# Exploring a minibinder against a DUF6262 family protein

Our target is a DUF6262 family protein from Aminobacterium.

Target sequence: MGDKQTTKKEKIELIQAVQEALKELKTSQQHIDFKAVSQKLGIARSTLYRNPIVREEITAAREASRATSTSLSELQEEIRHLKERVQKLEELSRQWEP

Starting binder: SSEREFAKLAKKLGRALKKVKASKELKELVYIHFIAGDFDEGSKKLQELFKEYNVSKKNAHEILKILIDMLKVREKALIEILKKKIAQ

Backbone model:
Amino acid sequence: MGDKQTTKKEKIELIQAVQEALKELKTSQQHIDFKAVSQKLGIARSTLYRNPIVREEITAAREASRATSTSLSELQEEIRHLKERVQKLEELSRQWEP
Amino acid sequence: SSEREFAKLAKKLGRALKKVKASKELKELVYIHFIAGDFDEGSKKLQELFKEYNVSKKNAHEILKILIDMLKVREKALIEILKKKIAQ
């Protein structure tokens, strides 16, 4: 198991790349979410989700962006979509009732 | 807080997924998408899990209940942000 040093270096490089991507997105007043970071870095969203440090940093940046720059109509649509997803899961749950 | 409530539900989800006899990779994909708030992709992975494996009705229902609660926590948090913007 000789790859811990290489894996640690790769994780640090990912964290640094994400931090730079977030700085660039914020400076250019672009939308901040996992998709935007994934596209800027050319890596899969699941790679970002698997790294707890990266996941927490992107989530915090997204929440800060929601507080300052996300429009009312964007928030309302996000809430509507989430309610629809809840309804679909509730329908599925009824199919699985014992 | 909503972050703490979501974190508690995330732990419950992890434990519930461990009970399921299925690919470790597919269970991980369900988990990481939901905890990251990618509910559309998470739901797709969940349907793959339920279609490809014989998940018991008890385990499936438990997982679904936890996921519904997680989404409702997010919904409540977004509504609070919306209320604050309206009050401004």

Every structure and outcome here is a computed prediction, unverified by measurement.

## Glu28 to Leu, Glu75 to Ala

We begin with two binder glutamates. Glu28, on helix 2, forms a salt bridge with target Arg50, while Glu75, on helix 4, rests against target Leu82 and Lys83. The variant is predicted to be a far looser binder than the starting design, our current lead. Leucine cannot pair with Arg50, and alanine no longer reaches Lys83, so lost charge complementarity may explain it.

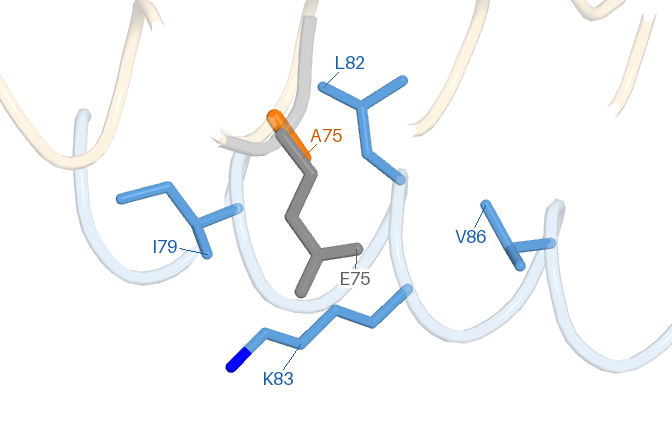
Binder Glu75 to Ala near target Leu82 and Lys83, with the old side chain gray, the new orange and target residues blue. In every panel, a dashed line is a polar contact in that particular model; the text follows the consensus of the predictions, so the two can differ.

## Phe39 to Glu, Ser56 to Phe, Lys57 to Trp

Binder Phe39, on helix 3, touches target Leu82. Lys57 leans on target Trp96, which loop residue Ser56 grazes. Should the binder carry these replacements, its predicted affinity falls sharply. No reliable bound arrangement emerges, so contacts cannot tell us why.

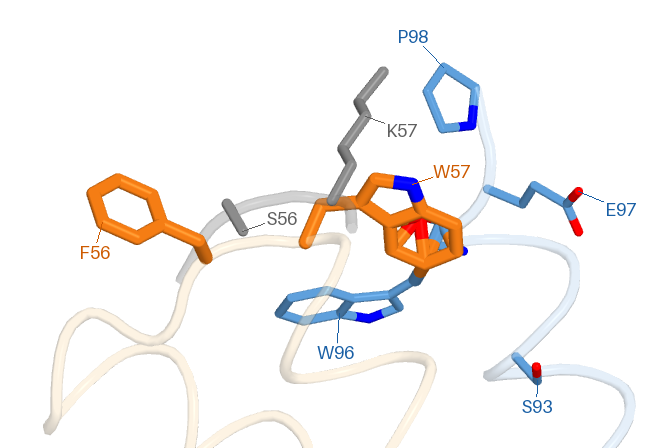
Lys57 to Trp and Ser56 to Phe near target Trp96.

## Glu41 to Lys, Lys57 to Glu

Now we reverse two binder charges: Glu41 brushes target Arg45, and Lys57 meets target Trp96. In the presence of these replacements, modelled binding appears greatly diminished. The binder's placement is uncertain, though glutamate might be repelled by target Glu97.

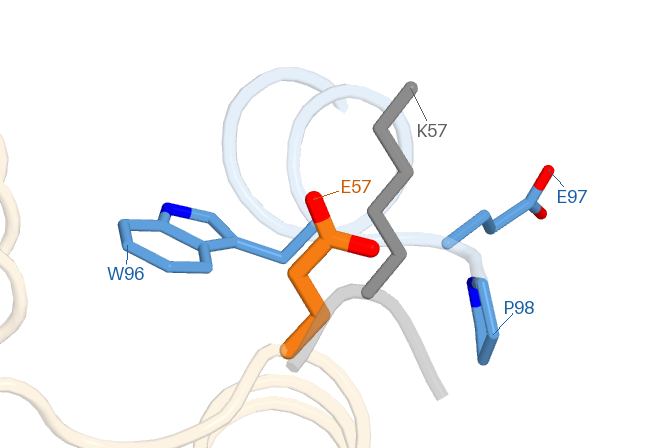
Lys57 to Glu near target Trp96 and Glu97.

## Leu46 to Asp, Leu71 to Asp, Leu78 to Ile

Binder Leu46 skims target Leu89, Leu71 covers target Leu82, Arg85, Val86 and Leu89, and Leu78 meets target Arg66, Glu78 and Ile79. Due to these replacements, the predicted interaction is severely undermined. We have no dependable structure, but aspartates in place of leucines may destabilize the helices.

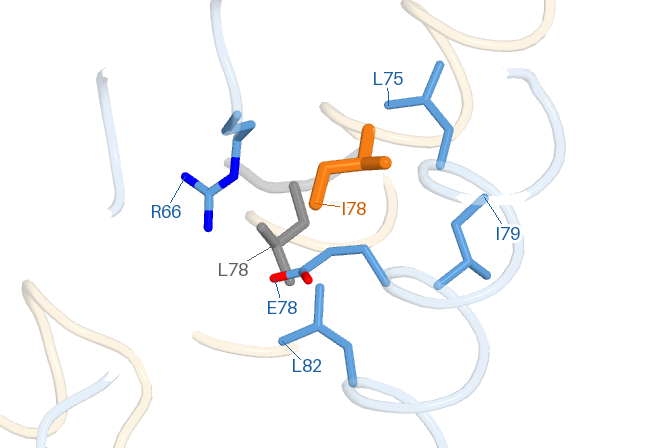
Leu78 to Ile near target Arg66, Glu78 and Ile79.

## Ala36 to Ser, Leu64 to Tyr

Binder Ala36 nestles among target Phe34, Tyr49 and Arg55, and Leu64 against target Leu92, Ser93 and Trp96. With this pair introduced, computed affinity falls. Tyrosine adds target Leu89 and serine hydrogen-bonds to Tyr49, but binder Asp38 loses its bridge to target Arg45. Helix 2 may sit less well.

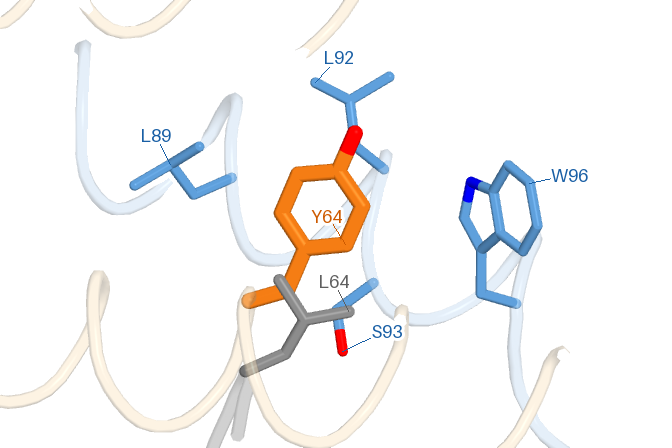
Leu64 to Tyr near target Leu89, Leu92 and Trp96.

## Ile35 to Val, Leu71 to Glu

Binder Ile35 touches target Arg55, and Leu71 occupies the largely nonpolar patch beside target Arg85. After these replacements, predicted binding improves, and this variant becomes the current lead.

Valine keeps its contact, while Glu71 forms a salt bridge with Arg85, which binder Asp40 releases. Binder Phe39 moves from target Leu82 onto Arg85, Lys88 and Leu89. The new pairing and repacking plausibly repay the lost leucine, although neither replacement is tested alone.

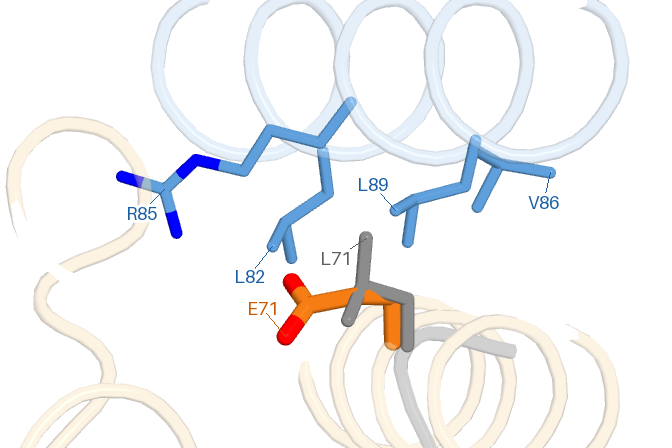
Leu71 to Glu near target Arg85 and Leu89.

## Val35 to Ala, Val55 to Gln, Leu82 to Tyr

Binder Val35 meets target Arg55, Val55 grazes target Trp96, and binder Leu82 lies across target Leu72, Leu75, Gln76 and Ile79. This variant's modelled binding is looser than that of the current lead. Tyrosine hydrogen-bonds to Gln76 but gives up Ile79, suggesting that leucine fits this surface better.

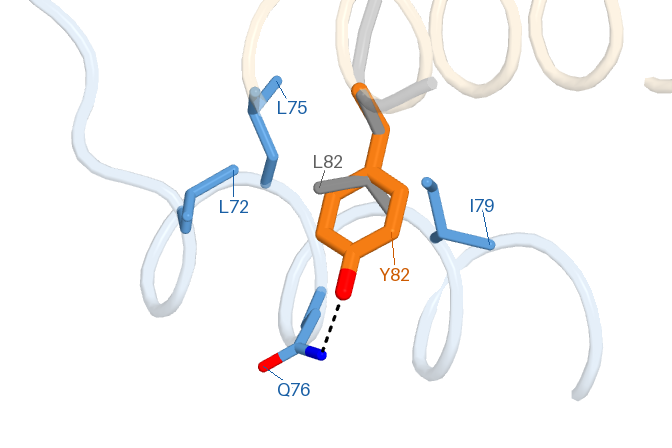
Binder Leu82 to Tyr near target Gln76 and Ile79.

## Glu28 to Gln, Leu46 to Glu, Lys85 to Met

Binder Glu28 pairs with target Arg50, Leu46 brushes target Leu92, and Lys85 hydrogen-bonds to the backbone of target Thr70. Should the binder carry all three replacements, expected affinity drops steeply. No trustworthy complex results, but glutamine lacks the charge, and methionine the hydrogen-bond donor, that those interactions need.

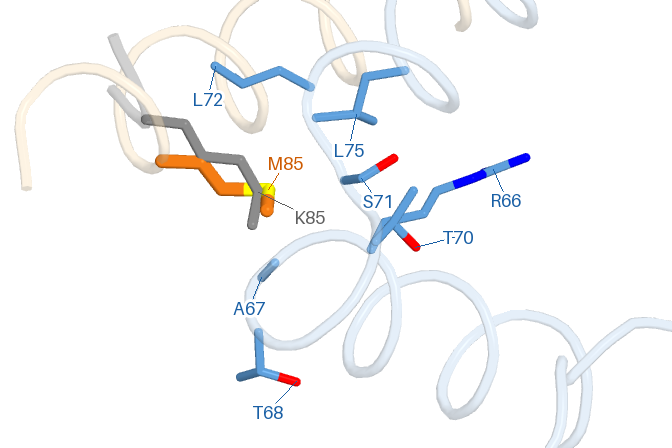
Lys85 to Met near target Thr70, with the variant overlaid on the earlier pose.

## Glu28 to Asp, Gly37 to Gln, His61 to Tyr

Binder Glu28 bridges to target Arg50, loop residue Gly37 skims target Arg85, and His61 hydrogen-bonds to target Ser93. In the presence of these replacements, modelled binding appears diminished. Aspartate preserves the bridge, and glutamine makes only glancing contacts. Tyrosine gains target Trp96 but loses the hydrogen bond, which may matter alongside reduced helix 2 packing.

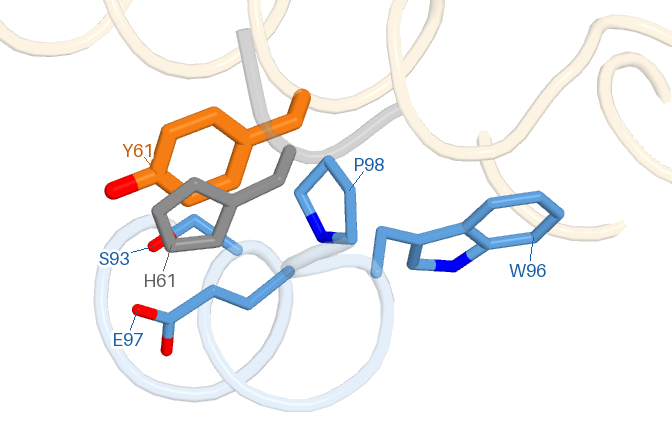
His61 to Tyr near target Ser93 and Trp96.

## Ile32 to Trp, Ile79 to Phe

Binder Ile32 spans target Tyr49 and Arg50, while binder Ile79 faces the target's own Ile79. Due to this pair, the predicted interaction is badly undermined. Phenylalanine keeps its partner, but tryptophan retains only Tyr49, and neighboring contacts disappear. Its bulk may displace helix 2.

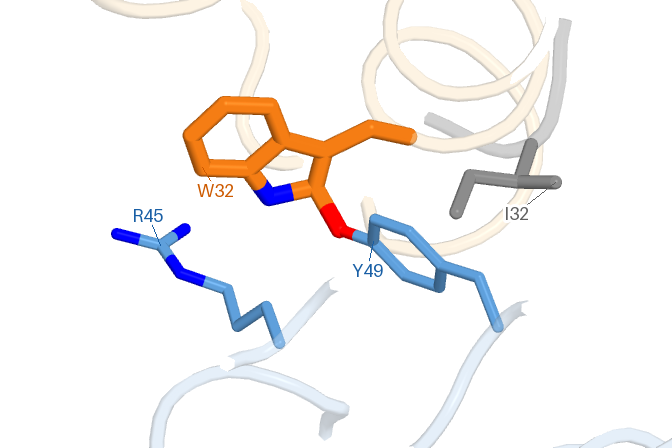
Ile32 to Trp near target Arg45 and Tyr49, with the old binder overlaid on the new pose.

## Ala36 to Leu, Phe39 to Leu, Leu78 to Val

Binder Ala36 sits against target Tyr49, Phe39 against target Arg85, Lys88 and Leu89, and Leu78 against target Ile79 and its neighbors. With these replacements introduced, computed affinity falls. Valine keeps its contacts, but Leu39 loses Lys88, and Leu36 trades Tyr49 for target Thr59 and Arg62. The bridge to target Arg50 also breaks, perhaps because crowding shifts helix 2.

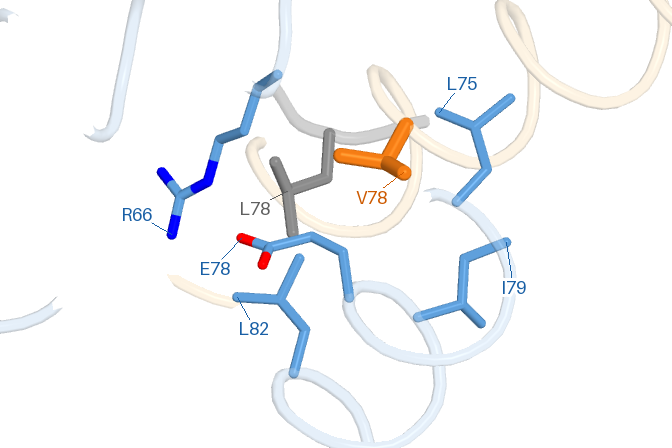
Leu78 to Val near target Arg66 and Ile79.

## Ala36 to Ile, Glu75 to Val, Leu78 to Val

Binder Ala36 touches target Phe34, Tyr49 and Arg55, Glu75 now pairs with target Lys83, and Leu78 reaches from target Arg66 to Leu82. After these replacements, predicted binding deteriorates. Ile36 loses Arg55, Val75 cannot form the bridge, and Val78 keeps only target Glu78 and Ile79. Any of these could contribute.

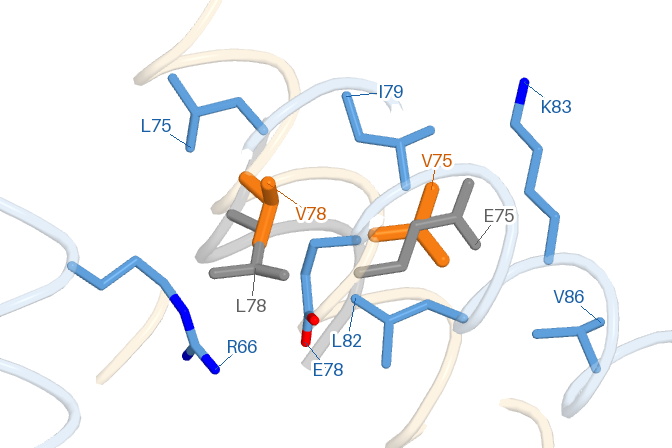
Leu78 to Val and Glu75 to Val near target Ile79 and Lys83.

## Ile32 to Lys, Ser56 to Phe

Binder Ile32 rests on target Tyr49 and Arg50, and Ser56 grazes target Trp96. The variant is expected to be a looser binder than the current lead. Phenylalanine finds no stable partner, lysine keeps only Tyr49, and binder Glu28 loses its bridge. A positive charge beside Arg50 is probably unwelcome.

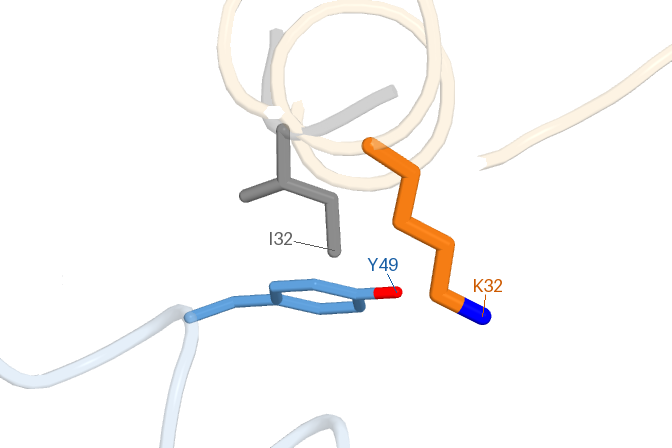
Ile32 to Lys near target Tyr49, with the old binder overlaid on the new pose.

## Glu25 to Asp, Lys57 to Arg, Ile86 to Val

Binder Glu25 and Ile86 scarcely reach target Arg50 and Leu72, respectively, while Lys57 lies on target Trp96. Should the binder carry these replacements, its predicted affinity rises, so we carry all three forward in the current lead.

Asp25 joins binder Glu28 in pairing with Arg50. Arg57 keeps Trp96 and hydrogen-bonds to the backbone of target Gln95 and Glu97, as arginine's several donors allow. Val86 remains peripheral. The added polar contacts probably help, though we cannot separate their effects.

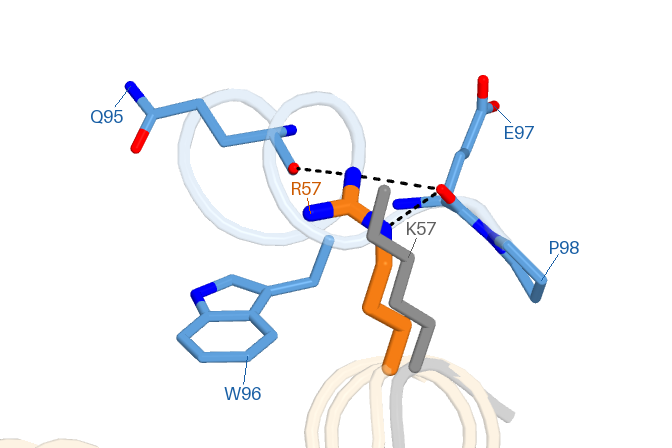
Lys57 to Arg near target Gln95, Trp96 and Glu97.

## Glu28 to Ala, Glu71 to Phe, Arg74 to Glu

Binder Glu28 and Glu71 pair with target Arg50 and Arg85, and Arg74 touches target Leu82. With these replacements present, modelled binding appears much diminished. Phe71 finds target Leu89 and Glu74 pairs with target Arg66, but that apparently cannot offset losing the Arg85 bridge and both bridges to Arg50.

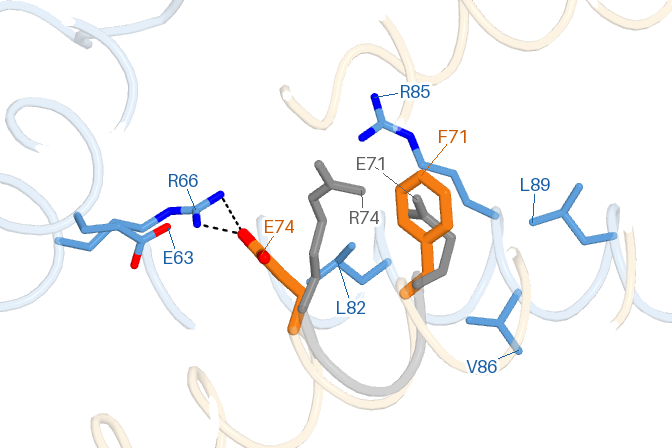
Glu71 to Phe and Arg74 to Glu near target Arg66, Arg85 and Leu89.

## Ala36 to Met, Ile79 to Val, Val86 to Ser

Binder Ala36 meets target Phe34, Tyr49 and Arg55, Ile79 touches target Ile79, and Val86 brushes target Leu72. Due to these replacements, the predicted interaction is strongly undermined. All three positions keep their partners, which explains little. Binder Ile32, Val35 and Leu78 each lose packing, possibly because methionine wedges the surfaces apart.

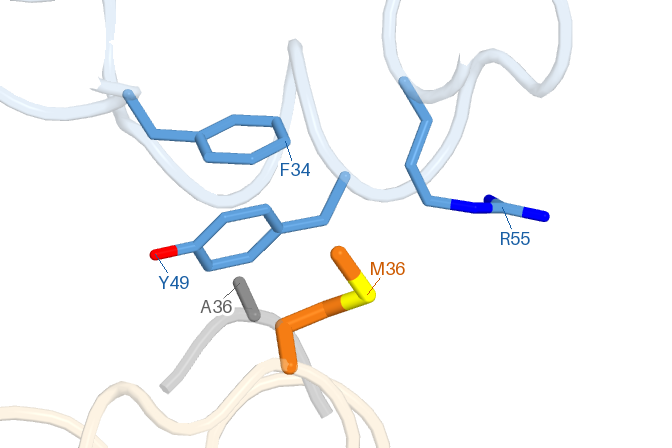
Ala36 to Met near target Phe34, Tyr49 and Arg55.

## Asp38 to Pro, Val55 to Ala

In the binder's loops, Asp38 pairs with target Arg45 and hydrogen-bonds to target Tyr49, while Val55 skims target Trp96. With this pair introduced, computed affinity falls sharply. Ala55 stays marginal, but proline makes neither polar interaction, and nearby packing thins. The Asp38 loop has probably lost an anchor.

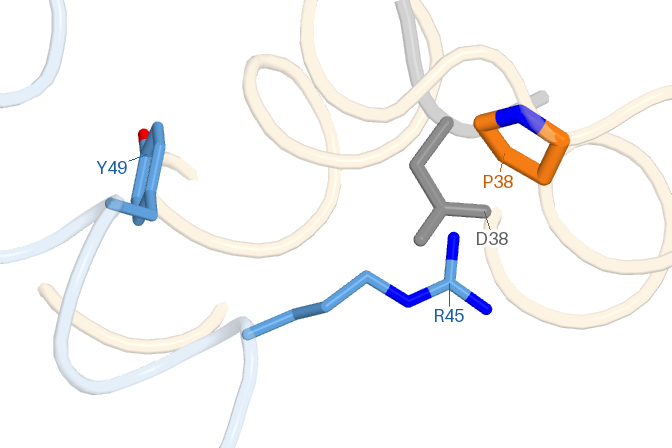
Asp38 to Pro near target Arg45 and Tyr49.

## What this target wants from a binder

The best predicted design carries Glu25 to Asp, Ile35 to Val, Lys57 to Arg, Leu71 to Glu and Ile86 to Val.

Final binder: SSEREFAKLAKKLGRALKKVKASKDLKELVYIHFVAGDFDEGSKKLQELFKEYNVSRKNAHEILKILIDMEKVREKALIEILKKKVAQ

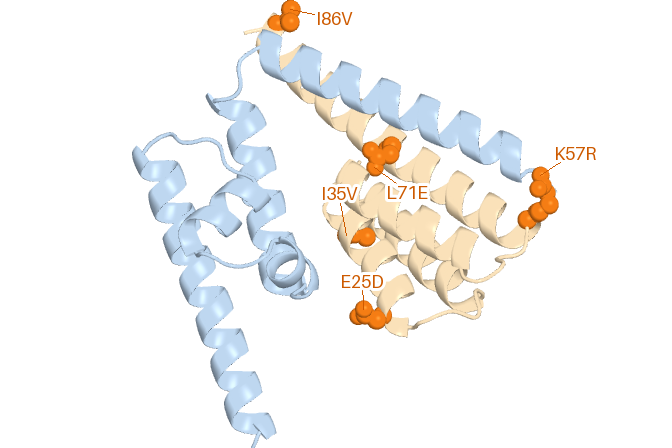
The final complex, with the target pale blue, the binder pale orange and changed side chains as orange spheres.

The predictions favor acidic binder residues facing the target's positive charges: Asp25 and Glu28 at Arg50, Asp38 at Arg45, Glu71 at Arg85, and Glu75 at Lys83. Around target Tyr49 and Arg55, they favor compact nonpolar packing from binder Ile32, Val35 and especially little Ala36.

Along binder helix 4, the modelled interface rests on nonpolar Leu64, Ile68, Leu78 and Leu82, supported by Phe39 from helix 3. Binder Arg57, His61 and Lys85 supply hydrogen bonds near the ends of helix 4.

The predictions discourage enlarging binder Ala36, putting bulk or positive charge at 32, placing acids at 46, and removing the charges at 28 or 38. Because every variant combines replacements, each of these preferences remains an inference.